Q: A lone histidine sits among lysines, glutamates and arginines on a mostly helical surface of the target, a lysozyme inhibitor LprI-like N-terminal domain-containing protein from Pseudomonadaceae.

The target sequence is: MSVKFSQLLKEAEQEPGSEGKEALKNLKEAKLHWEEFRRTFCLSMSETYGSEWESANESDCRERLTKSFTSDMNHYGY

The starting antibody Fv is: VH: QVQLVQSGAEVKKPGASVKVSCKAFGYTRTDKDIHWVRQAPGQGLEWVGWILPKYGNTRYAQKFQGRVTMTRDTSISTAYMELSRLRSDDTAVYYCARPNDSSLVALGSWGQGTMVTVSS VL: DIQMTQSPSSVSASVGDRVTIACQASQYTTAFVNWYQQRPGKAPQLLIYADDFLESGVPSRFSGSGSGTDFTLTINSLQPEDFATYYCQQASVLYSTFGGGTKLEIK

Here is the predicted structure of the unmutated complex.
Amino acid sequence: MSVKFSQLLKEAEQEPGSEGKEALKNLKEAKLHWEEFRRTFCLSMSETYGSEWESANESDCRERLTKSFTSDMNHYGY
Amino acid sequence: QVQLVQSGAEVKKPGASVKVSCKAFGYTRTDKDIHWVRQAPGQGLEWVGWILPKYGNTRYAQKFQGRVTMTRDTSISTAYMELSRLRSDDTAVYYCARPNDSSLVALGSWGQGTMVTVSS
Amino acid sequence: DIQMTQSPSSVSASVGDRVTIACQASQYTTAFVNWYQQRPGKAPQLLIYADDFLESGVPSRFSGSGSGTDFTLTINSLQPEDFATYYCQQASVLYSTFGGGTKLEIK
Repeated sequence: MSVKFSQLLKEAEQEPGSEGKEALKNLKEAKLHWEEFRRTFCLSMSETYGSEWESANESDCRERLTKSFTSDMNHYGY
Repeated sequence: QVQLVQSGAEVKKPGASVKVSCKAFGYTRTDKDIHWVRQAPGQGLEWVGWILPKYGNTRYAQKFQGRVTMTRDTSISTAYMELSRLRSDDTAVYYCARPNDSSLVALGSWGQGTMVTVSS
Repeated sequence: DIQMTQSPSSVSASVGDRVTIACQASQYTTAFVNWYQQRPGKAPQLLIYADDFLESGVPSRFSGSGSGTDFTLTINSLQPEDFATYYCQQASVLYSTFGGGTKLEIK
């Protein structure tokens, strides 16, 4: 996932003028908010499904969301 | 709008622990991280970690993992940082800080700082 | 972990000068870079966030730029109140790293 964002950012840096700069900022912003969603969503899921599985469930939730997002990015040619 | 007020200066011996408090006043939120950043005399800023008060989850800089514990009491809008097994190089001003409303990570509000002195 | 290296560690300049402070990440970063001003004896204050946005109340003589590994803070037309130490910060939701700081001294 980090490698995919780096590739997209490097591509945005190659765009001339303000279009490249705006795309770079939009991608950084999207990544930041996606990471925040992942953090809070997976904490919420951990709390909902019980105590003895909390750490494993949170880690699994983060891993599954990361794989799903990376798959979607690849599917749309990112 | 939010003001962060920290507990007073502490003097400790090596091997002891210290617990610093950070109370939020004004428009307070439990869904914003509270960060801890320290500064040794004459040195730069060093990020220690954060706590998210709503859930109580934390992240610590690797350097402090195993020695720092961050907690909170949302009923009094207060975050805490406890640093154990103190050494002389832990002598620093410890700041709490919170992201401003327009950013998840940019620290727009800072406490006044708490001097922790570790001396034999 | 990404390290942030600031340069120079100190700089002397006169009122009216243009000053540029650099911050270099140890590897390509996808996180935003923020900049802070710290006056002697005071807590840091946010100056610039998200690479190049001015925080509310910050004079327009301050600007930020850069991406990837190389980030800069520029002060156009230095004023006496700009005598301070400046820090960059690479920040994500999970982790944060500060640069070592640049002390700006007024001649």

How should I read its variants?

A: Structures and effects on binding all come from a model, with no assay behind them. Each trial is compared with the parent, the best design so far. Numbering runs sequentially along each chain.

Q: What does heavy aspartate 33 to tryptophan do in CDR-H1?

A: It is predicted to bind worse. Neither the start nor this variant is placed reliably on the target, so contacts cannot say why.

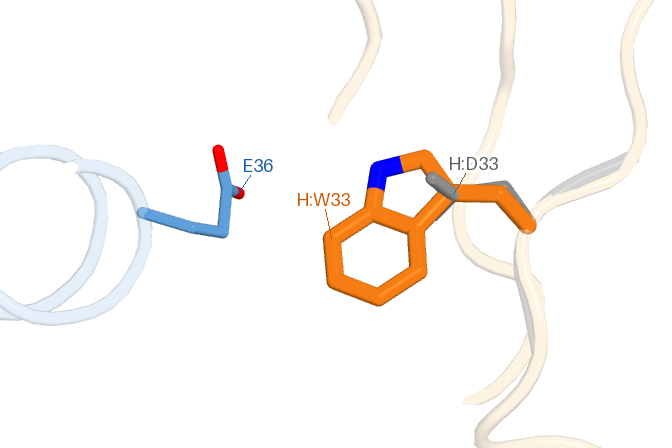
Heavy aspartate 33 (gray) to tryptophan (orange) near target Glu36 (blue), with the old binder laid onto the new pose. Dashes in these pictures mark polar contacts in a single prediction; some don't hold up in repeat predictions, and the text doesn't count them.

Q: And heavy tryptophan 50 to glutamate, in CDR-H2?

A: That is a predicted loss. An acid replaces a broad aromatic ring, but the pose remains too uncertain to interpret.

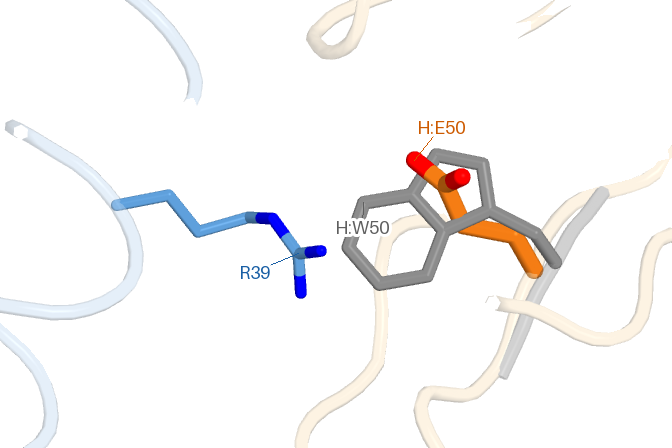
Heavy tryptophan 50 to glutamate, with target Arg39.

Q: What about light aspartate 51 to tyrosine, in CDR-L2?

A: Predicted binding is weaker. Losing a negative charge might matter against a lysine-rich surface, though no dependable structure supports that inference.

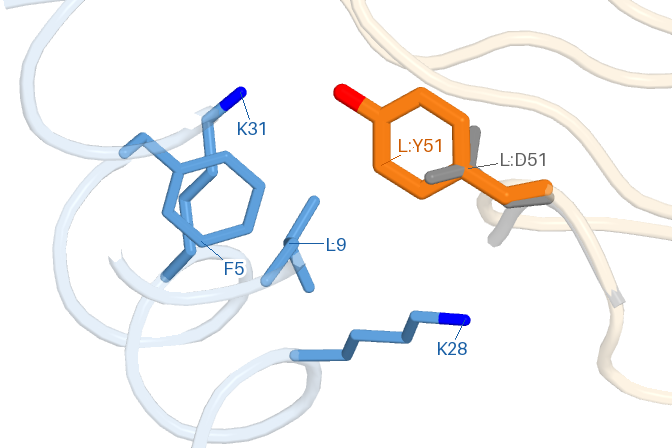
Light aspartate 51 to tyrosine near target Phe5, Leu9, Lys28 and Lys31, with the old binder overlaid on the new pose.

Q: How does light phenylalanine 32 to proline fare in CDR-L1?

A: It is predicted to be deleterious. Proline removes the aromatic ring and constrains the backbone, but with the pose unsettled, neither can be blamed.

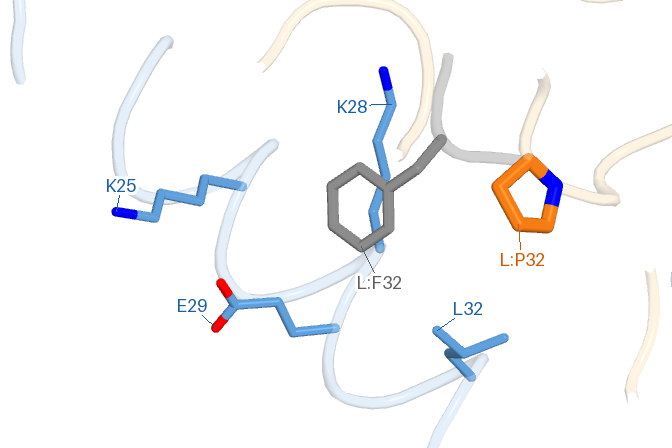
Light phenylalanine 32 to proline, with target Lys25, Lys28, Glu29 and Leu32.

Q: And heavy aspartate 33 to glutamine?

A: It is predicted to bind worse, again without trustworthy contacts. Since tryptophan also loses here, the aspartate's charge or small size may matter.

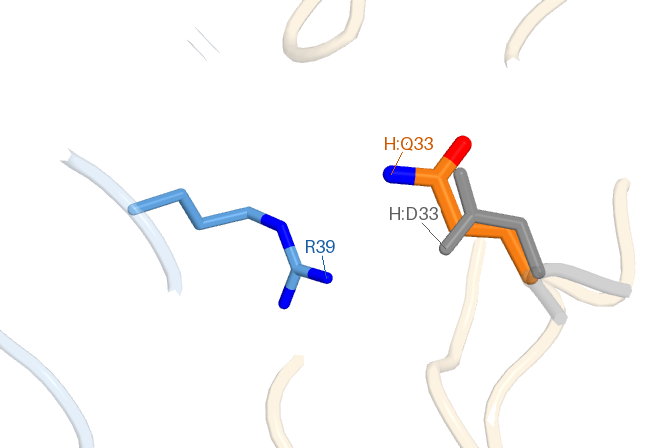
Heavy aspartate 33 to glutamine, with target Arg39.

Q: What does light phenylalanine 53 to glutamate do in CDR-L2?

A: It brings a predicted gain and becomes the parent. The complex now has a credible pose, in which light Glu53 forms a salt bridge with target Lys25. An acid probably suits that positive neighbor better than a hydrophobic ring does.

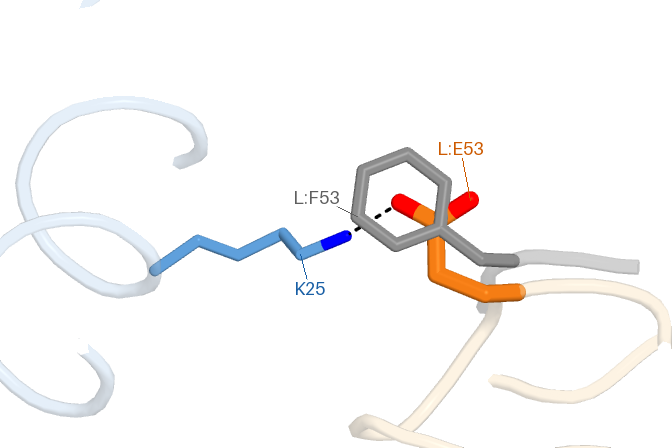
Light phenylalanine 53 to glutamate, with target Lys25.

Q: And light threonine 29 to isoleucine, in CDR-L1?

A: The swap is predicted to be neutral, so the parent stays. Threonine grazes target Leu9, while isoleucine also reaches target Lys28 without packing firmly against either.

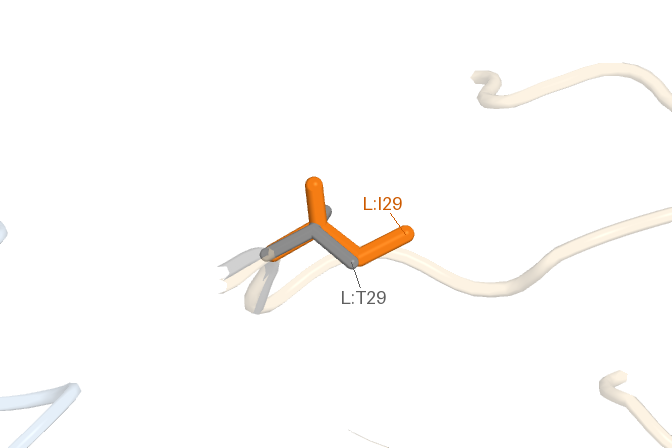
Light threonine 29 to isoleucine, with no target residue close enough to draw.

Q: What about heavy leucine 52 to phenylalanine, in CDR-H2?

A: The modelled interface deteriorates. Either side chain only brushes target Arg39, and heavy Tyr55 loses its packing against target Leu43. The bulkier ring may disturb its own loop while adding nothing useful.

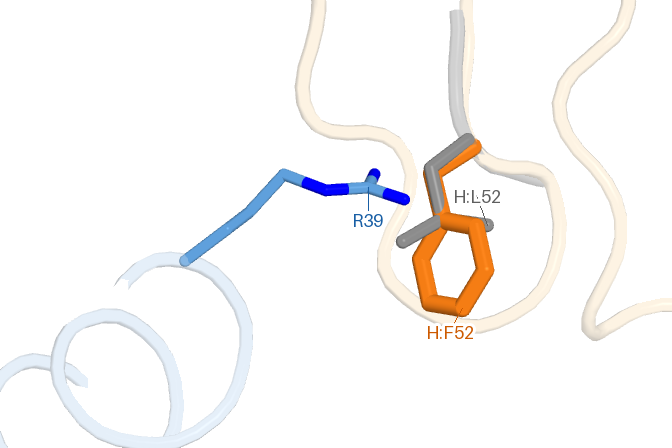
Heavy leucine 52 to phenylalanine, with target Arg39.

Q: In CDR-H3, what follows from heavy leucine 104 to asparagine?

A: Predicted binding is weaker. Leucine rests against target Leu32, His33 and Glu36, whereas asparagine merely skims Glu36 and Arg39. Elsewhere, light Tyr28 gains a hydrogen bond to the backbone of target Leu9 but stops packing against Glu13. The likely cost is losing a hydrophobic side chain that fits this helix.

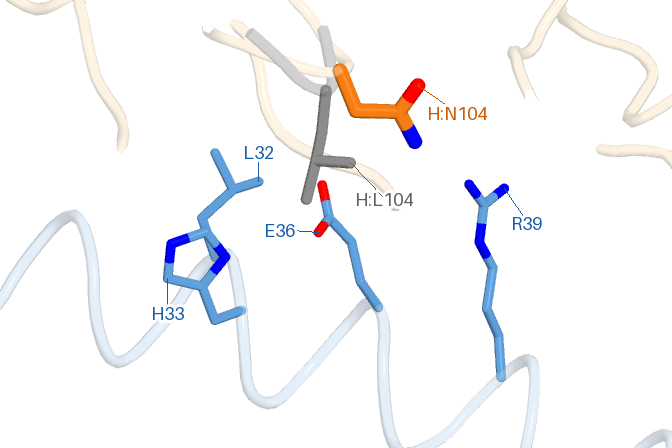
Heavy leucine 104 to asparagine, with target Leu32, His33, Glu36 and Arg39.

Q: And light threonine 30 to glutamine, in CDR-L1?

A: Predicted binding is about the same, and threonine stays. It lies against target Phe5, Ser6, Leu9 and Lys31, hydrogen bonding to the lysine. Glutamine keeps that bond and the Phe5 and Leu9 packing, and adds bonds to target Ser2 and Ser6, while neighboring contacts shift. Extra hydrogen bonds may earn little when they replace bonds to water.

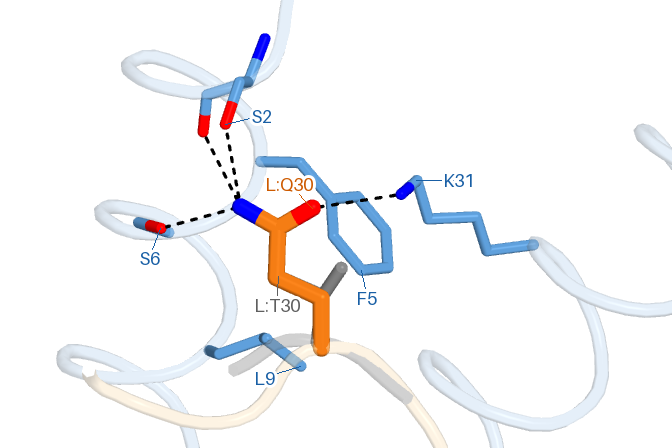
Light threonine 30 to glutamine, with target Ser2, Phe5, Ser6, Leu9 and Lys31.

Q: How does light leucine 94 to aspartate fare in CDR-L3?

A: It is predicted to bind better and is carried forward. Leucine hardly reaches target Arg38, but aspartate forms salt bridges with Arg38 and Arg62, so matching their charge plausibly explains the gain. Light Phe32 also picks up packing against target Lys25, and light Val93 a backbone hydrogen bond to target Glu35.

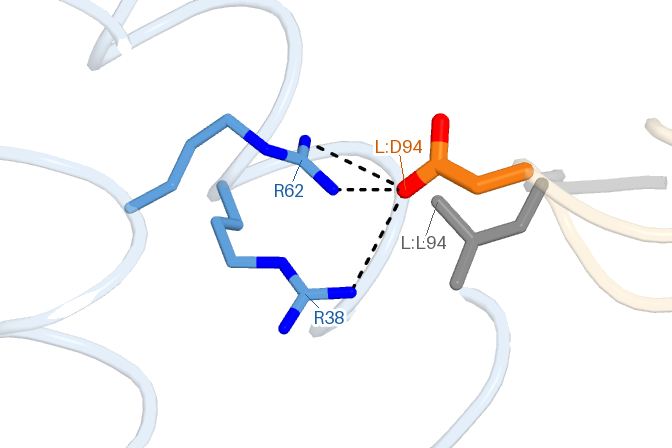
Light leucine 94 to aspartate, with target Arg38 and Arg62.

Q: What about light aspartate 94 to glutamate?

A: That is predicted to be neutral, leaving aspartate in place. The longer acid bridges to target Arg62 but no longer to Arg38. Gains elsewhere may compensate: heavy Tyr55 engages target Ser44 and Glu47, and light Asp52 pairs with target Lys21.

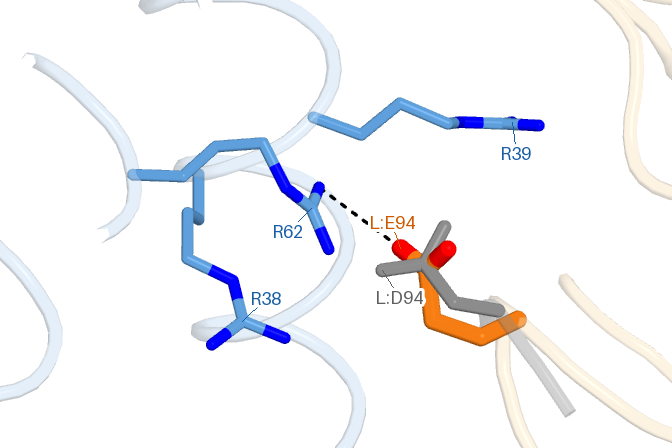
Light aspartate 94 to glutamate, with target Arg38, Arg39 and Arg62.

Q: And light aspartate 52 to serine, in CDR-L2?

A: Predicted binding hardly changes, and the swap is not kept. The aspartate's salt bridge to target Lys25 disappears, serine finds no lasting partner, and light Phe32 and Glu53 stop packing against that lysine. Perhaps the charge of light Glu53 is enough there.

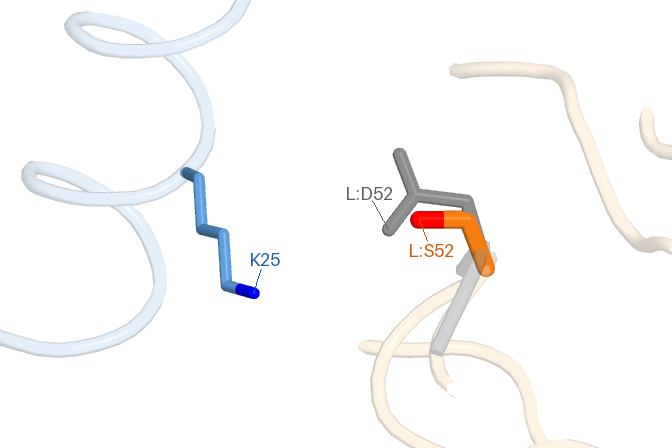
Light aspartate 52 to serine, with target Lys25.

Q: What does light threonine 29 to leucine do?

A: The modelled interface improves, making this the parent. Threonine grazes target Leu9, and leucine grazes Leu9 and Lys28, just as the neutral isoleucine does in an earlier parent. Heavy Tyr55 gains packing against target Glu47, but the contacts offer no clear explanation.

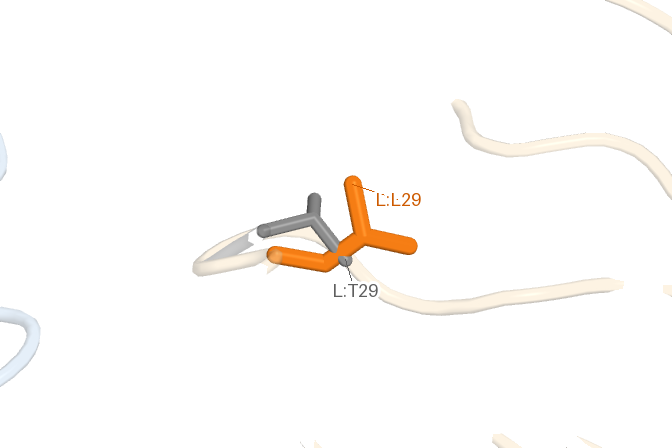
Light threonine 29 to leucine, with no target residue near enough to show.

Q: And heavy tryptophan 50 to aspartate?

A: It is predicted to be neutral, so tryptophan remains. The ring lies against target Arg39, which aspartate only just reaches. Charge attraction might offset the lost packing, but glutamate here is a predicted loss in the starting design, so acids show no general advantage.

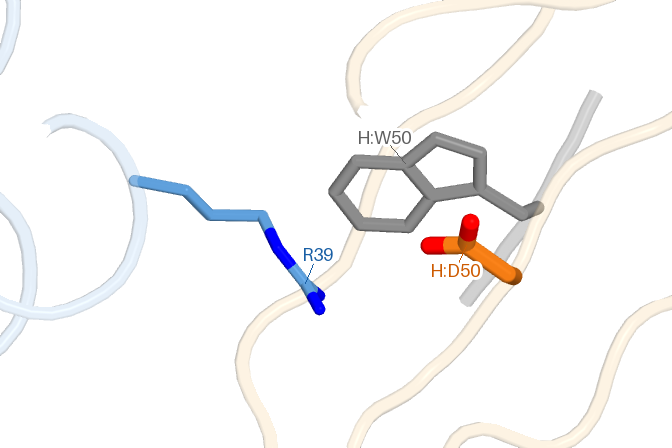
Heavy tryptophan 50 to aspartate, with target Arg39.

Q: What about light alanine 31 to tyrosine, in CDR-L1?

A: Predicted binding holds level, and alanine stays. Both hydrogen bond through their backbone to target Lys28. Tyrosine adds packing against target Lys31 and Glu35 and a hydrogen bond to Glu35, while light Thr30 loses its packing against that same Lys31. The ring may partly be taking over a neighbor's contact.

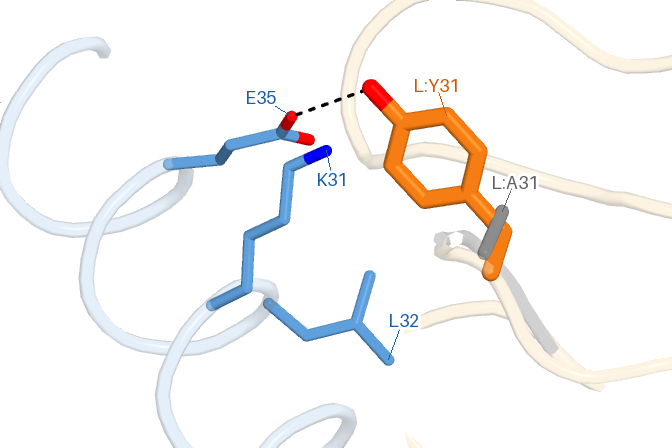
Light alanine 31 to tyrosine, with target Lys31, Leu32 and Glu35.

Q: How does heavy asparagine 57 to glycine fare in CDR-H2?

A: It is predicted to be beneficial and is kept. Asparagine packs against target Leu43, which glycine scarcely touches. However, heavy Asp33 and Leu52 now press against target Arg39, and heavy Tyr55 shifts its packing from target Glu47 to Ser44. Glycine's small size and backbone freedom may let the loop settle more closely.

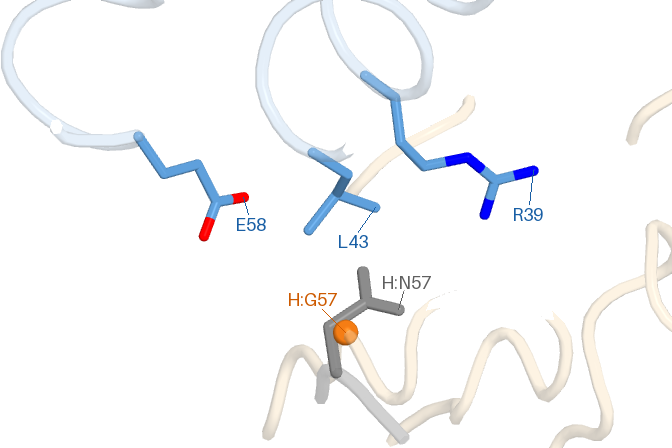
Heavy asparagine 57 to glycine, with target Arg39, Leu43 and Glu58.

Q: Which design comes out best overall?

A: The one combining light Glu53, Asp94 and Leu29 with heavy Gly57. It is predicted to bind far better than the start, and its interface is modelled with confidence.

Its sequence is: VH: QVQLVQSGAEVKKPGASVKVSCKAFGYTRTDKDIHWVRQAPGQGLEWVGWILPKYGGTRYAQKFQGRVTMTRDTSISTAYMELSRLRSDDTAVYYCARPNDSSLVALGSWGQGTMVTVSS VL: DIQMTQSPSSVSASVGDRVTIACQASQYLTAFVNWYQQRPGKAPQLLIYADDELESGVPSRFSGSGSGTDFTLTINSLQPEDFATYYCQQASVDYSTFGGGTKLEIK

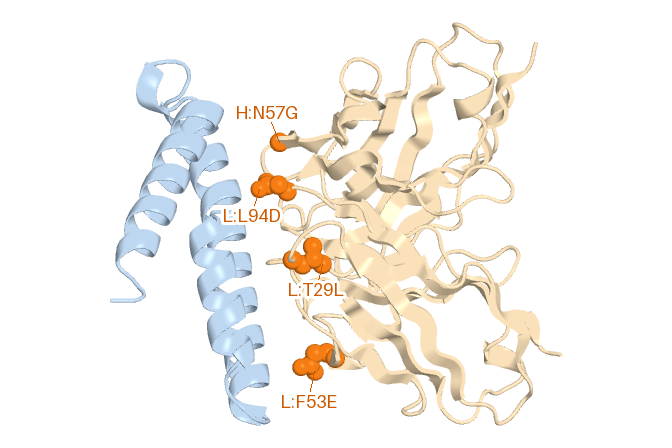
The final complex, with the target pale blue, the binder pale orange and side chains that differ from the start as orange spheres.

Q: So what does this target want from a binder?

A: The predictions favor acids facing its basic residues: light Glu53 at target Lys25, and aspartate or glutamate at light 94 near target Arg38 and Arg62. In the final model, heavy Asp33 pairs with target Arg39 and light Asp51 with target Lys28, which may explain the predicted losses on replacing them.

They also favor nonpolar packing along the helices. Heavy Leu104 covers target Leu32 and His33, and heavy Val105, light Phe32 and light Val93 gather around the same leucine. Light Tyr28 and Thr30 lie against target Ser6 and Leu9, while heavy Tyr55 meets target Leu43. Glycine at heavy 57 and leucine at light 29 are preferred too, perhaps for indirect reasons.

The models argue against asparagine at heavy 104, a bulky ring at heavy 52, proline at light 32 and, at least in the starting design, glutamate at heavy 50. Larger side chains that add hydrogen bonds at light 30 or 31 bring no predicted gain.